Substitutions in a minibinder against Sphingomonas peptidase S24

The target was peptidase S24 from Sphingomonas, possibly a single domain of it: MGIFHRFRVPAPVSPADARSRLDDLASRDKDASLASLSRMLRRRDGYLATFVRDGAPERLERKDRDLLAAYFRVDPFEFGEARDADAAA

The starting binder was: QEEEEEEAAAGEDEEEILEQAEAILRLKFSRIRAKGESISRRIYRRERRWLLRTLRRWRRARRRA

The two are predicted to dock like this:
């Protein structure tokens, strides 16, 4: 039964788990790197590397999270709740 | 239920979604293009359609939450 979190209650993925998930997905992808994914988000090449390594920003903006989820064809939950505290965009 | 594109507030959102889908597609097919191969138009259009539908759906889910 090799699946990532199956049907577990949709608890928020921690920021650390979100960073680890992104790092794992990017490392396995043949077409992307953290740098090219950062450019896909229209950000600096080092943006996602800083997120993964340093946790800055602590949580991805909703737009960034959704694009990464769409690219990898996974649910956005795998990258944790975005900045839902403000819903400010 | 097909919402019209009449989400007027979505005018800027729609343009952004289109740009986002294109950026995703460019990256997904980057190795094929680097090899000098062409991408099937049918495959490209199907992928693009899925991306647009998905990105729109996720925005709607946020608005409803």
């Amino acid at each position: 039964m090799g699946i990532f979190h199956r049907f577990r209650v949709p608890a928020p993925v921690s920021p650390a788990d979100a960073r680890s998930r992104l790092d794992d997905l990017a490392s396995r992808d043949k077409d992307a790197s953290l740098a090219s994914l950062s450019r896909m988000l229209r950000r600096r090449d080092g943006y996602l590397a800083t997120f993964v390594r340093d946790g800055a920003p602590e949580r991805l903006e909703r737009k960034d999270r959704d694009l990464l989820a769409a690219y990898f064809r996974v649910d956005p939950f795998e990258f944790g709740e975005a900045r839902d505290a403000d819903a400010a965009a | 239920q097909e919402e019209e594109e009449e989400e007027a507030a979505a005018g800027e959102d729609e343009e952004e979604i289109l740009e986002q889908a294109e950026a995703i597609l460019r990256l997904k097919f980057s190795r094929i293009r680097a090899k000098g191969e062409s991408i099937s138009r049918r495959i490209y259009r199907r992928e693009r359609r899925w991306l647009l539908r998905t990105l729109r759906r996720w925005r709607r889910a946020r608005r409803r939450a």

All structures and changes in binding described here were computed, not measured.

The first variant, A23M, L51F and R62L, was predicted to be severely harmful relative to the start. In the binder's first helix, A23 had only grazed target M40, whereas methionine lay against M40 and R42. In the second helix, F51 and L62 kept their predecessors' contacts with target A70 and R62, respectively. The added bulk at 23 or 51 may have fitted poorly, but the contacts gave no clear explanation.

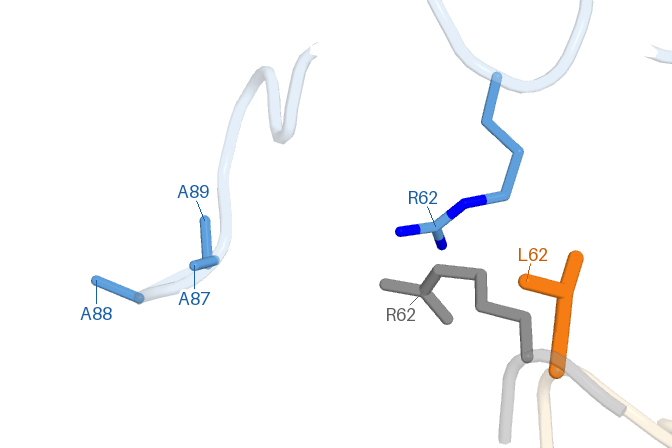
Binder R62L near target R62, with the old side chain gray, the new one orange and target residues blue. The close-ups each come from a single predicted structure, whose polar contacts are dashed; the text counts only contacts that most of the models share.

W50R, W58L and R63K, all in the second helix, were predicted to be helpful, and this variant became the incumbent. Binder R50 kept the tryptophan's contact with target R73, despite the like charge, but gave up A70. L58 still met target D66 and P76 without reaching A69 or A70, and binder position 63 had no lasting contact either way. Why this reduced packing was favored was unclear.

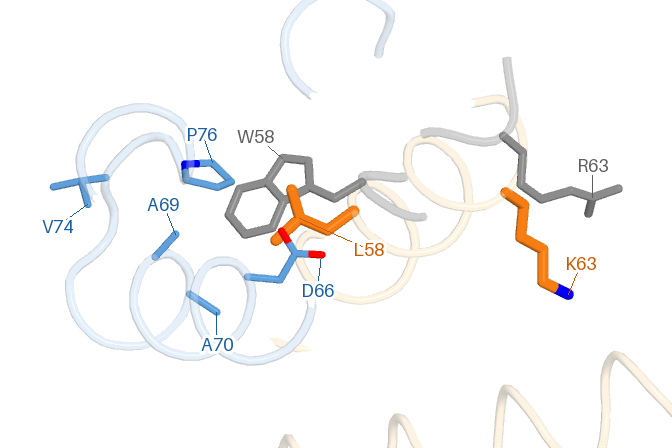
Binder W58L and R63K, with target D66, A69, A70 and P76.

E19R, R41P and R45V were predicted to be harmless but brought no gain, so the incumbent stayed. Binder E19, in the first helix, had formed a salt bridge with target R42, and arginine put two positive charges together instead. Binder positions 41 and 45 had no stable target contact, while L58 lost target P76. The bridge appeared dispensable.

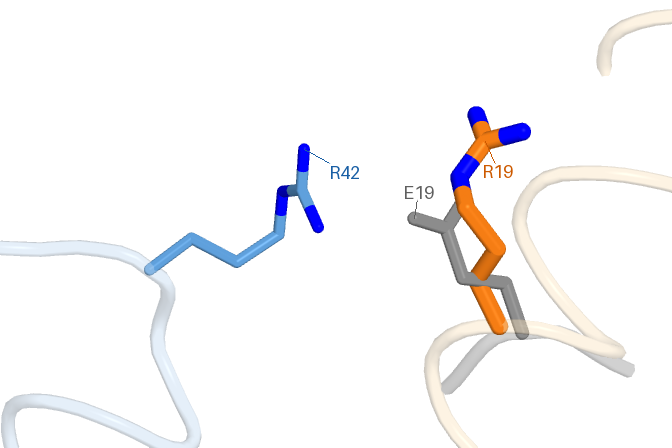
Binder E19R beside target R42.

For I24M, L27Y and R50Y, the prediction was severely harmful. Binder L27, in the first helix, had nestled among target A32, S36, L37, M40 and Y71. Tyrosine kept S36 and M40 and hydrogen-bonded to R39. Binder M24 added target L67 to its contacts with M40 and Y71, and Y50 stayed against target R73. The binder shifted, making new contacts elsewhere but losing the hydrogen bond from its K28 to the backbone of target Y71. The ring may have been too large for the leucine's site.

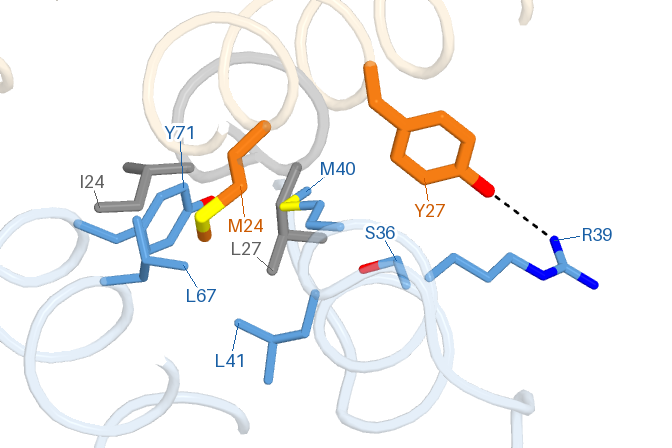
Binder L27Y and I24M near target S36, R39, M40, L67 and Y71, with the old binder overlaid on the new pose.

E19L, I24T and R50E were predicted to be very harmful, leaving no reliable binding pose. Binder I24 had rested on target M40 and Y71, a nonpolar surface that a smaller, polar threonine would probably cover less well. Losing the binder's E19 bridge had already been tolerated, and E50 might have been expected to suit target R73. That made I24T the likeliest cause, though it was not isolated.

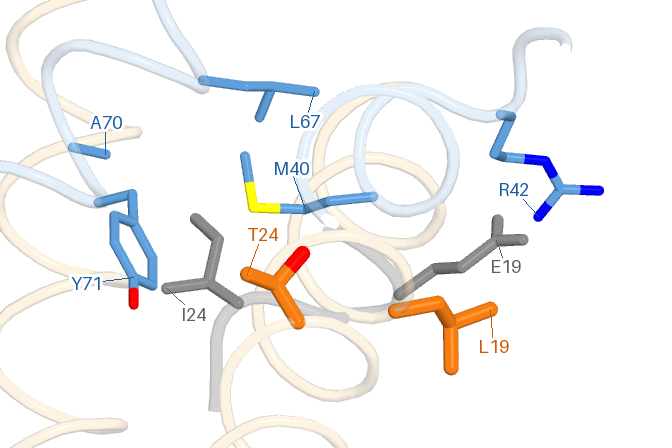
Binder I24T and E19L on the earlier pose, with target M40, R42, L67 and Y71.

The variant with L27T, K28L and L58Y was predicted to be severely harmful and could not be placed with confidence. Threonine offered less nonpolar surface to the site around target L37 and M40. Leucine at binder position 28 had no side-chain donor for the backbone of target Y71, and Y58 put a ring where leucine had met target D66 and P76. Any of these could have contributed.

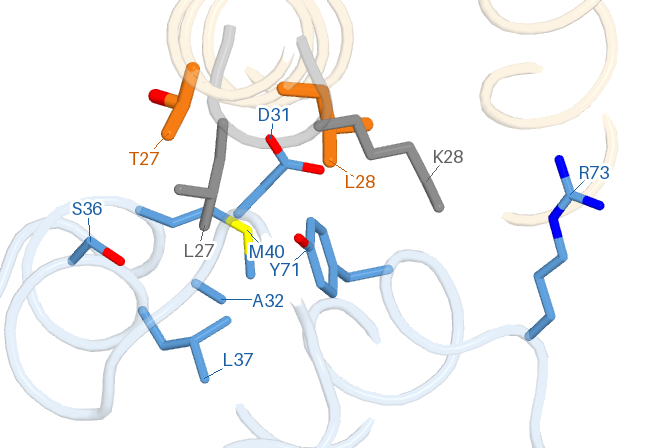
Binder L27T and K28L on the earlier pose, with target L37, M40, Y71 and R73.

L27M, K28Q and L55Q were also predicted to be very harmful, with no dependable pose. Methionine kept binder position 27 hydrophobic but lacked leucine's branched shape, and glutamine shortened the side chain that had reached target Y71. Binder L55, which had only brushed target L67 and A70, became polar. Shape may have mattered, but there were no reliable new contacts to confirm it.

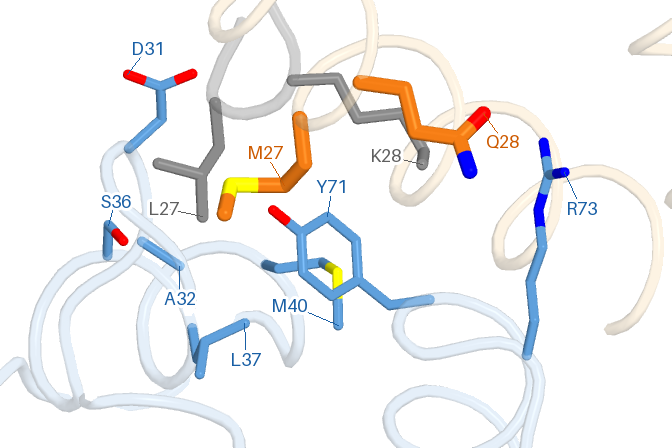
Binder L27M and K28Q, with target A32, L37, M40, Y71 and R73.

Q1S, E22Q and R62A were predicted to be helpful and were carried forward into a new incumbent. Binder positions 1 and 22 made no persistent target contact before or after. Binder R62 had formed a salt bridge with target D66 while lying against the target's own R62. Alanine gave up the bridge but kept the other contact. Separating the two arginines plausibly helped, although the other substitutions could have shared the credit.

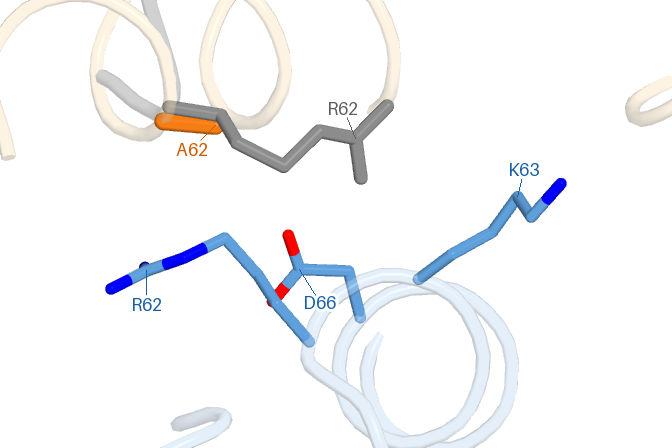
Binder R62A, with target R62, K63 and D66.

K28W, E47L and L58F gave a severely harmful prediction and no trustworthy pose. Tryptophan replaced the lysine that had hydrogen-bonded to target Y71, and leucine removed the second-helix acid that had paired with target R73. Phenylalanine enlarged the side chain facing target D66 and P76. Since the starting binder had held a tryptophan there, the lost polar contacts seemed the likelier cause.

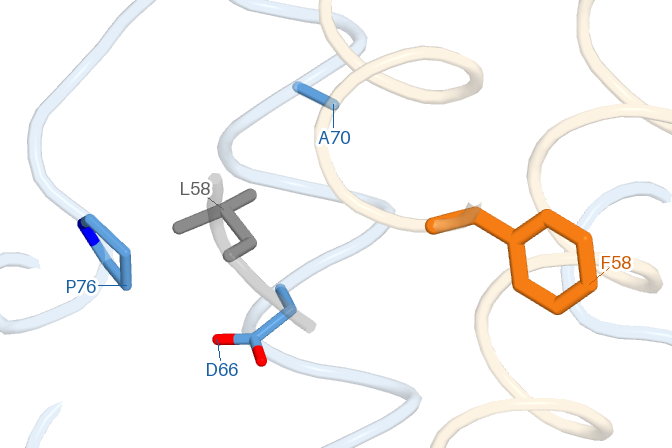
Binder L58F on the earlier pose, with target D66, A70 and P76.

E7A, E19R and R41P were predicted to be harmless, with essentially no change, and were not kept. Binder positions 7 and 41 did not engage the target consistently. R19 again turned the salt bridge with target R42 into a like-charge pairing, strengthening the inference that this bridge contributed little.

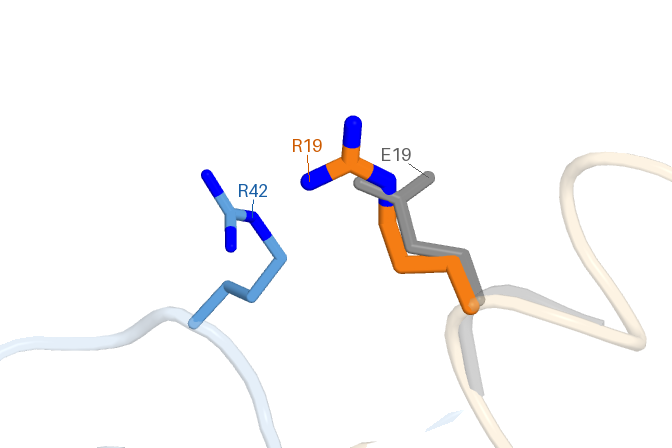
Binder E19R and target R42.

Q20Y, L27I and R31K, all in the first helix, were predicted to be harmful. Y20 kept target L67 and added R42, while I27 kept all of leucine's neighbors and added target D31. K31 hydrogen-bonded to the backbone of target K30, whereas the backbone of R31 had bonded to target D31. Binder S30 lost its hydrogen bond to D31, and binder L51 lost target A70. Isoleucine, which branches nearer the backbone, may have seated the helix differently.

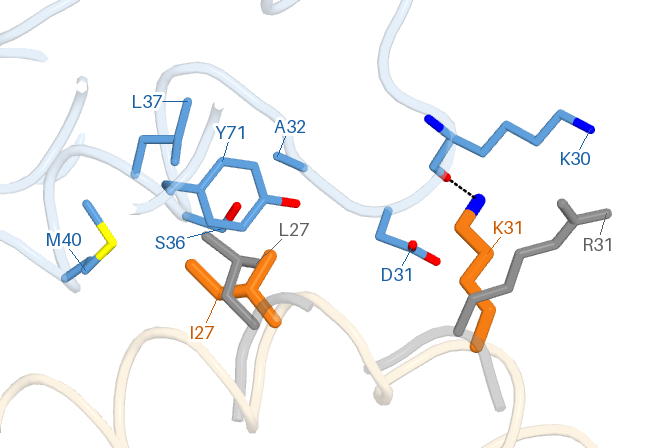
Binder L27I and R31K, with target K30, D31, L37, M40 and Y71.

The prediction for I43E, R50W and L58F was harmless, with no advantage over the incumbent, which stayed. Binder W50 regained target A70 and removed the like charge beside R73. F58 added target A69 and A70 to D66 and P76, while binder position 43 remained without a stable contact. Binder S30 lost its bond to target D31 and binder T54 lost target A70, perhaps offsetting the gains. Aromatic rings thus appeared acceptable at 50 and 58.

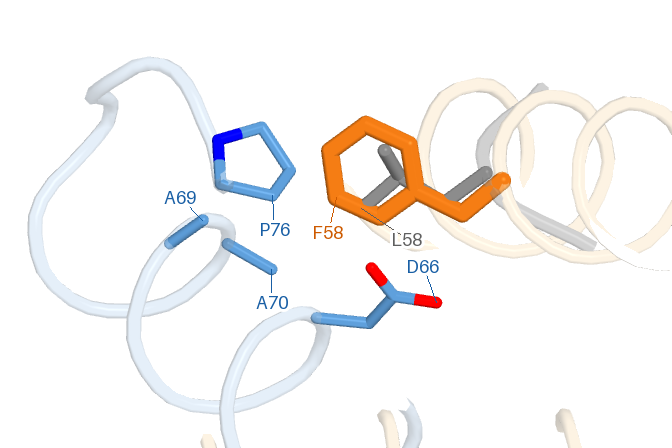
Binder L58F, with target D66, A69, A70 and P76.

L27I, L58E and A62P were predicted to be harmful. Binder I27 again added target D31, but binder S30 and R31 both lost their hydrogen bonds to it. E58 gained a hydrogen bond from its backbone to target R62 while placing an acid beside D66. P62 no longer met the target, and proline may have disturbed the helix. Contact with target A70 passed from binder L51 to I24 and L55. Both L27I variants lost the S30 bond and the L51 contact, suggesting a shared cause.

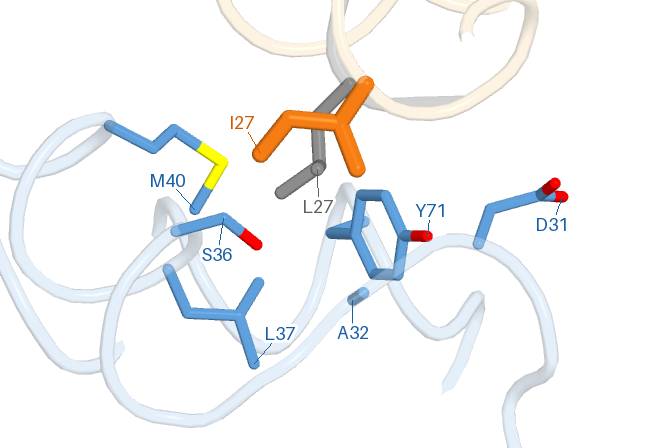
Binder L27I, with target D31, A32, S36, L37, M40 and Y71.

Together, F29Y, L51Q and A62R were predicted to be severely harmful. Binder Y29 lost a faint contact with target D31, and binder S30 lost its hydrogen bond there. Q51 only skimmed target A70 and R73, where leucine had sat against A70, and the restored arginine again met target R62. Poorer nonpolar packing and renewed repulsion were both plausible causes.

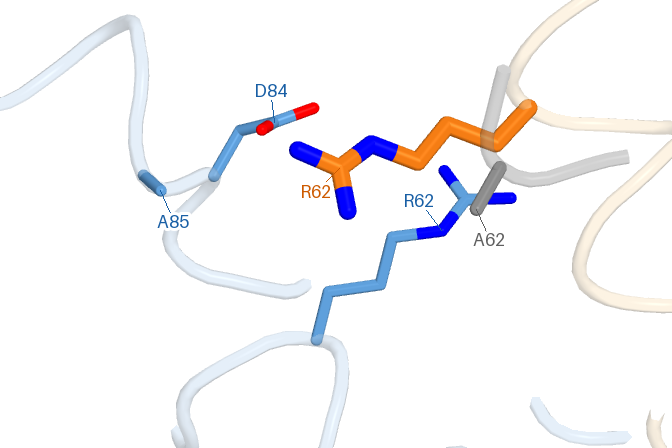
Binder A62R, with target R62, D84 and A85.

I24Y, T54P and L58I were predicted to be very harmful, and no convincing pose emerged. Tyrosine may have crowded target M40 and Y71, where isoleucine had fitted. Proline replaced a threonine resting on target A70 and probably strained the second helix. Isoleucine changed the branching of the side chain facing target D66 and P76. These effects could not be separated.

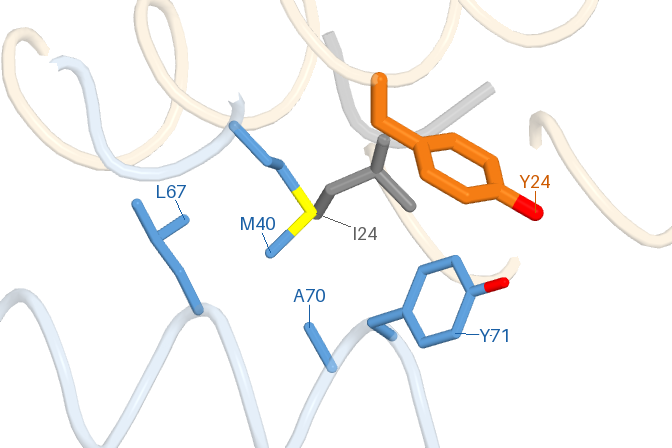
Binder I24Y on the earlier pose, with target M40, L67, A70 and Y71.

E16A, E47H and L58A were predicted to be severely harmful, leaving the binder without a reliable placement. They removed the acids that had paired with target K63 and R73 and trimmed the side chain covering target D66 and P76. Both variants that replaced binder E47 lost a dependable pose, which suggested that its bridge mattered, though neither tested it alone.

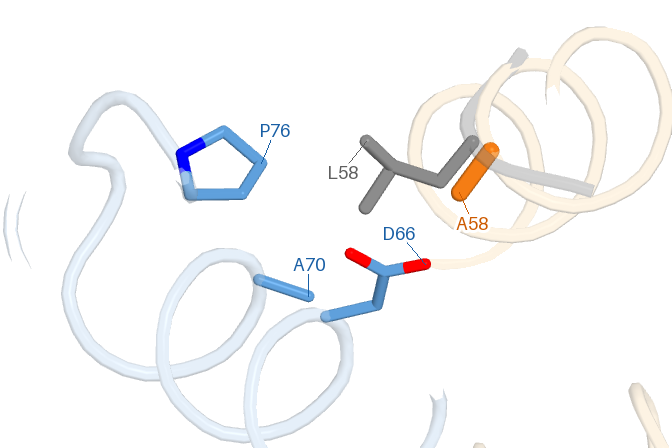
Binder L58A on the earlier pose, with target D66, A70 and P76.

The best design overall carried Q1S, E22Q, W50R, W58L, R62A and R63K, and was predicted to bind better than the start: SEEEEEEAAAGEDEEEILEQAQAILRLKFSRIRAKGESISRRIYRRERRRLLRTLRRLRRAAKRA

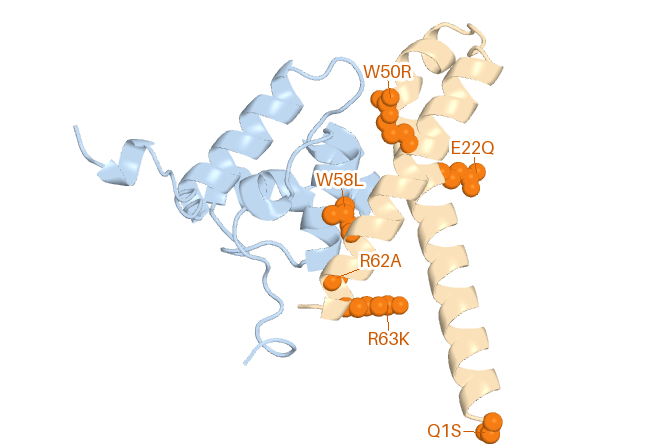
The final complex, with the target pale blue, the binder pale orange and side chains that differ from the start as orange spheres.

Every substitution came in a group, so the preferences of single positions remained inferences. On the binder's first helix, the predictions favored branched, nonpolar side chains: isoleucine at 24 against target M40 and Y71, and leucine at 27 among target A32, S36, L37, M40 and Y71. Around these they favored keeping binder K28 bonded to the backbone of target Y71, binder S30 and R31 bonded to target D31, and an acid at 47 facing target R73. An acid at 16 facing target K63 was less well supported, and the one at 19 appeared optional.

On the second helix, the predictions favored L51 against target A70, leucine or phenylalanine at 58 over target D66 and P76, and a small, uncharged alanine at 62 opposite target R62. Binder position 50 accepted arginine or tryptophan. The predictions disfavored variants that enlarged position 23, replaced I24, L27, K28, E47 or L51, put an acid or alanine at 58, or introduced proline at 54 or 62.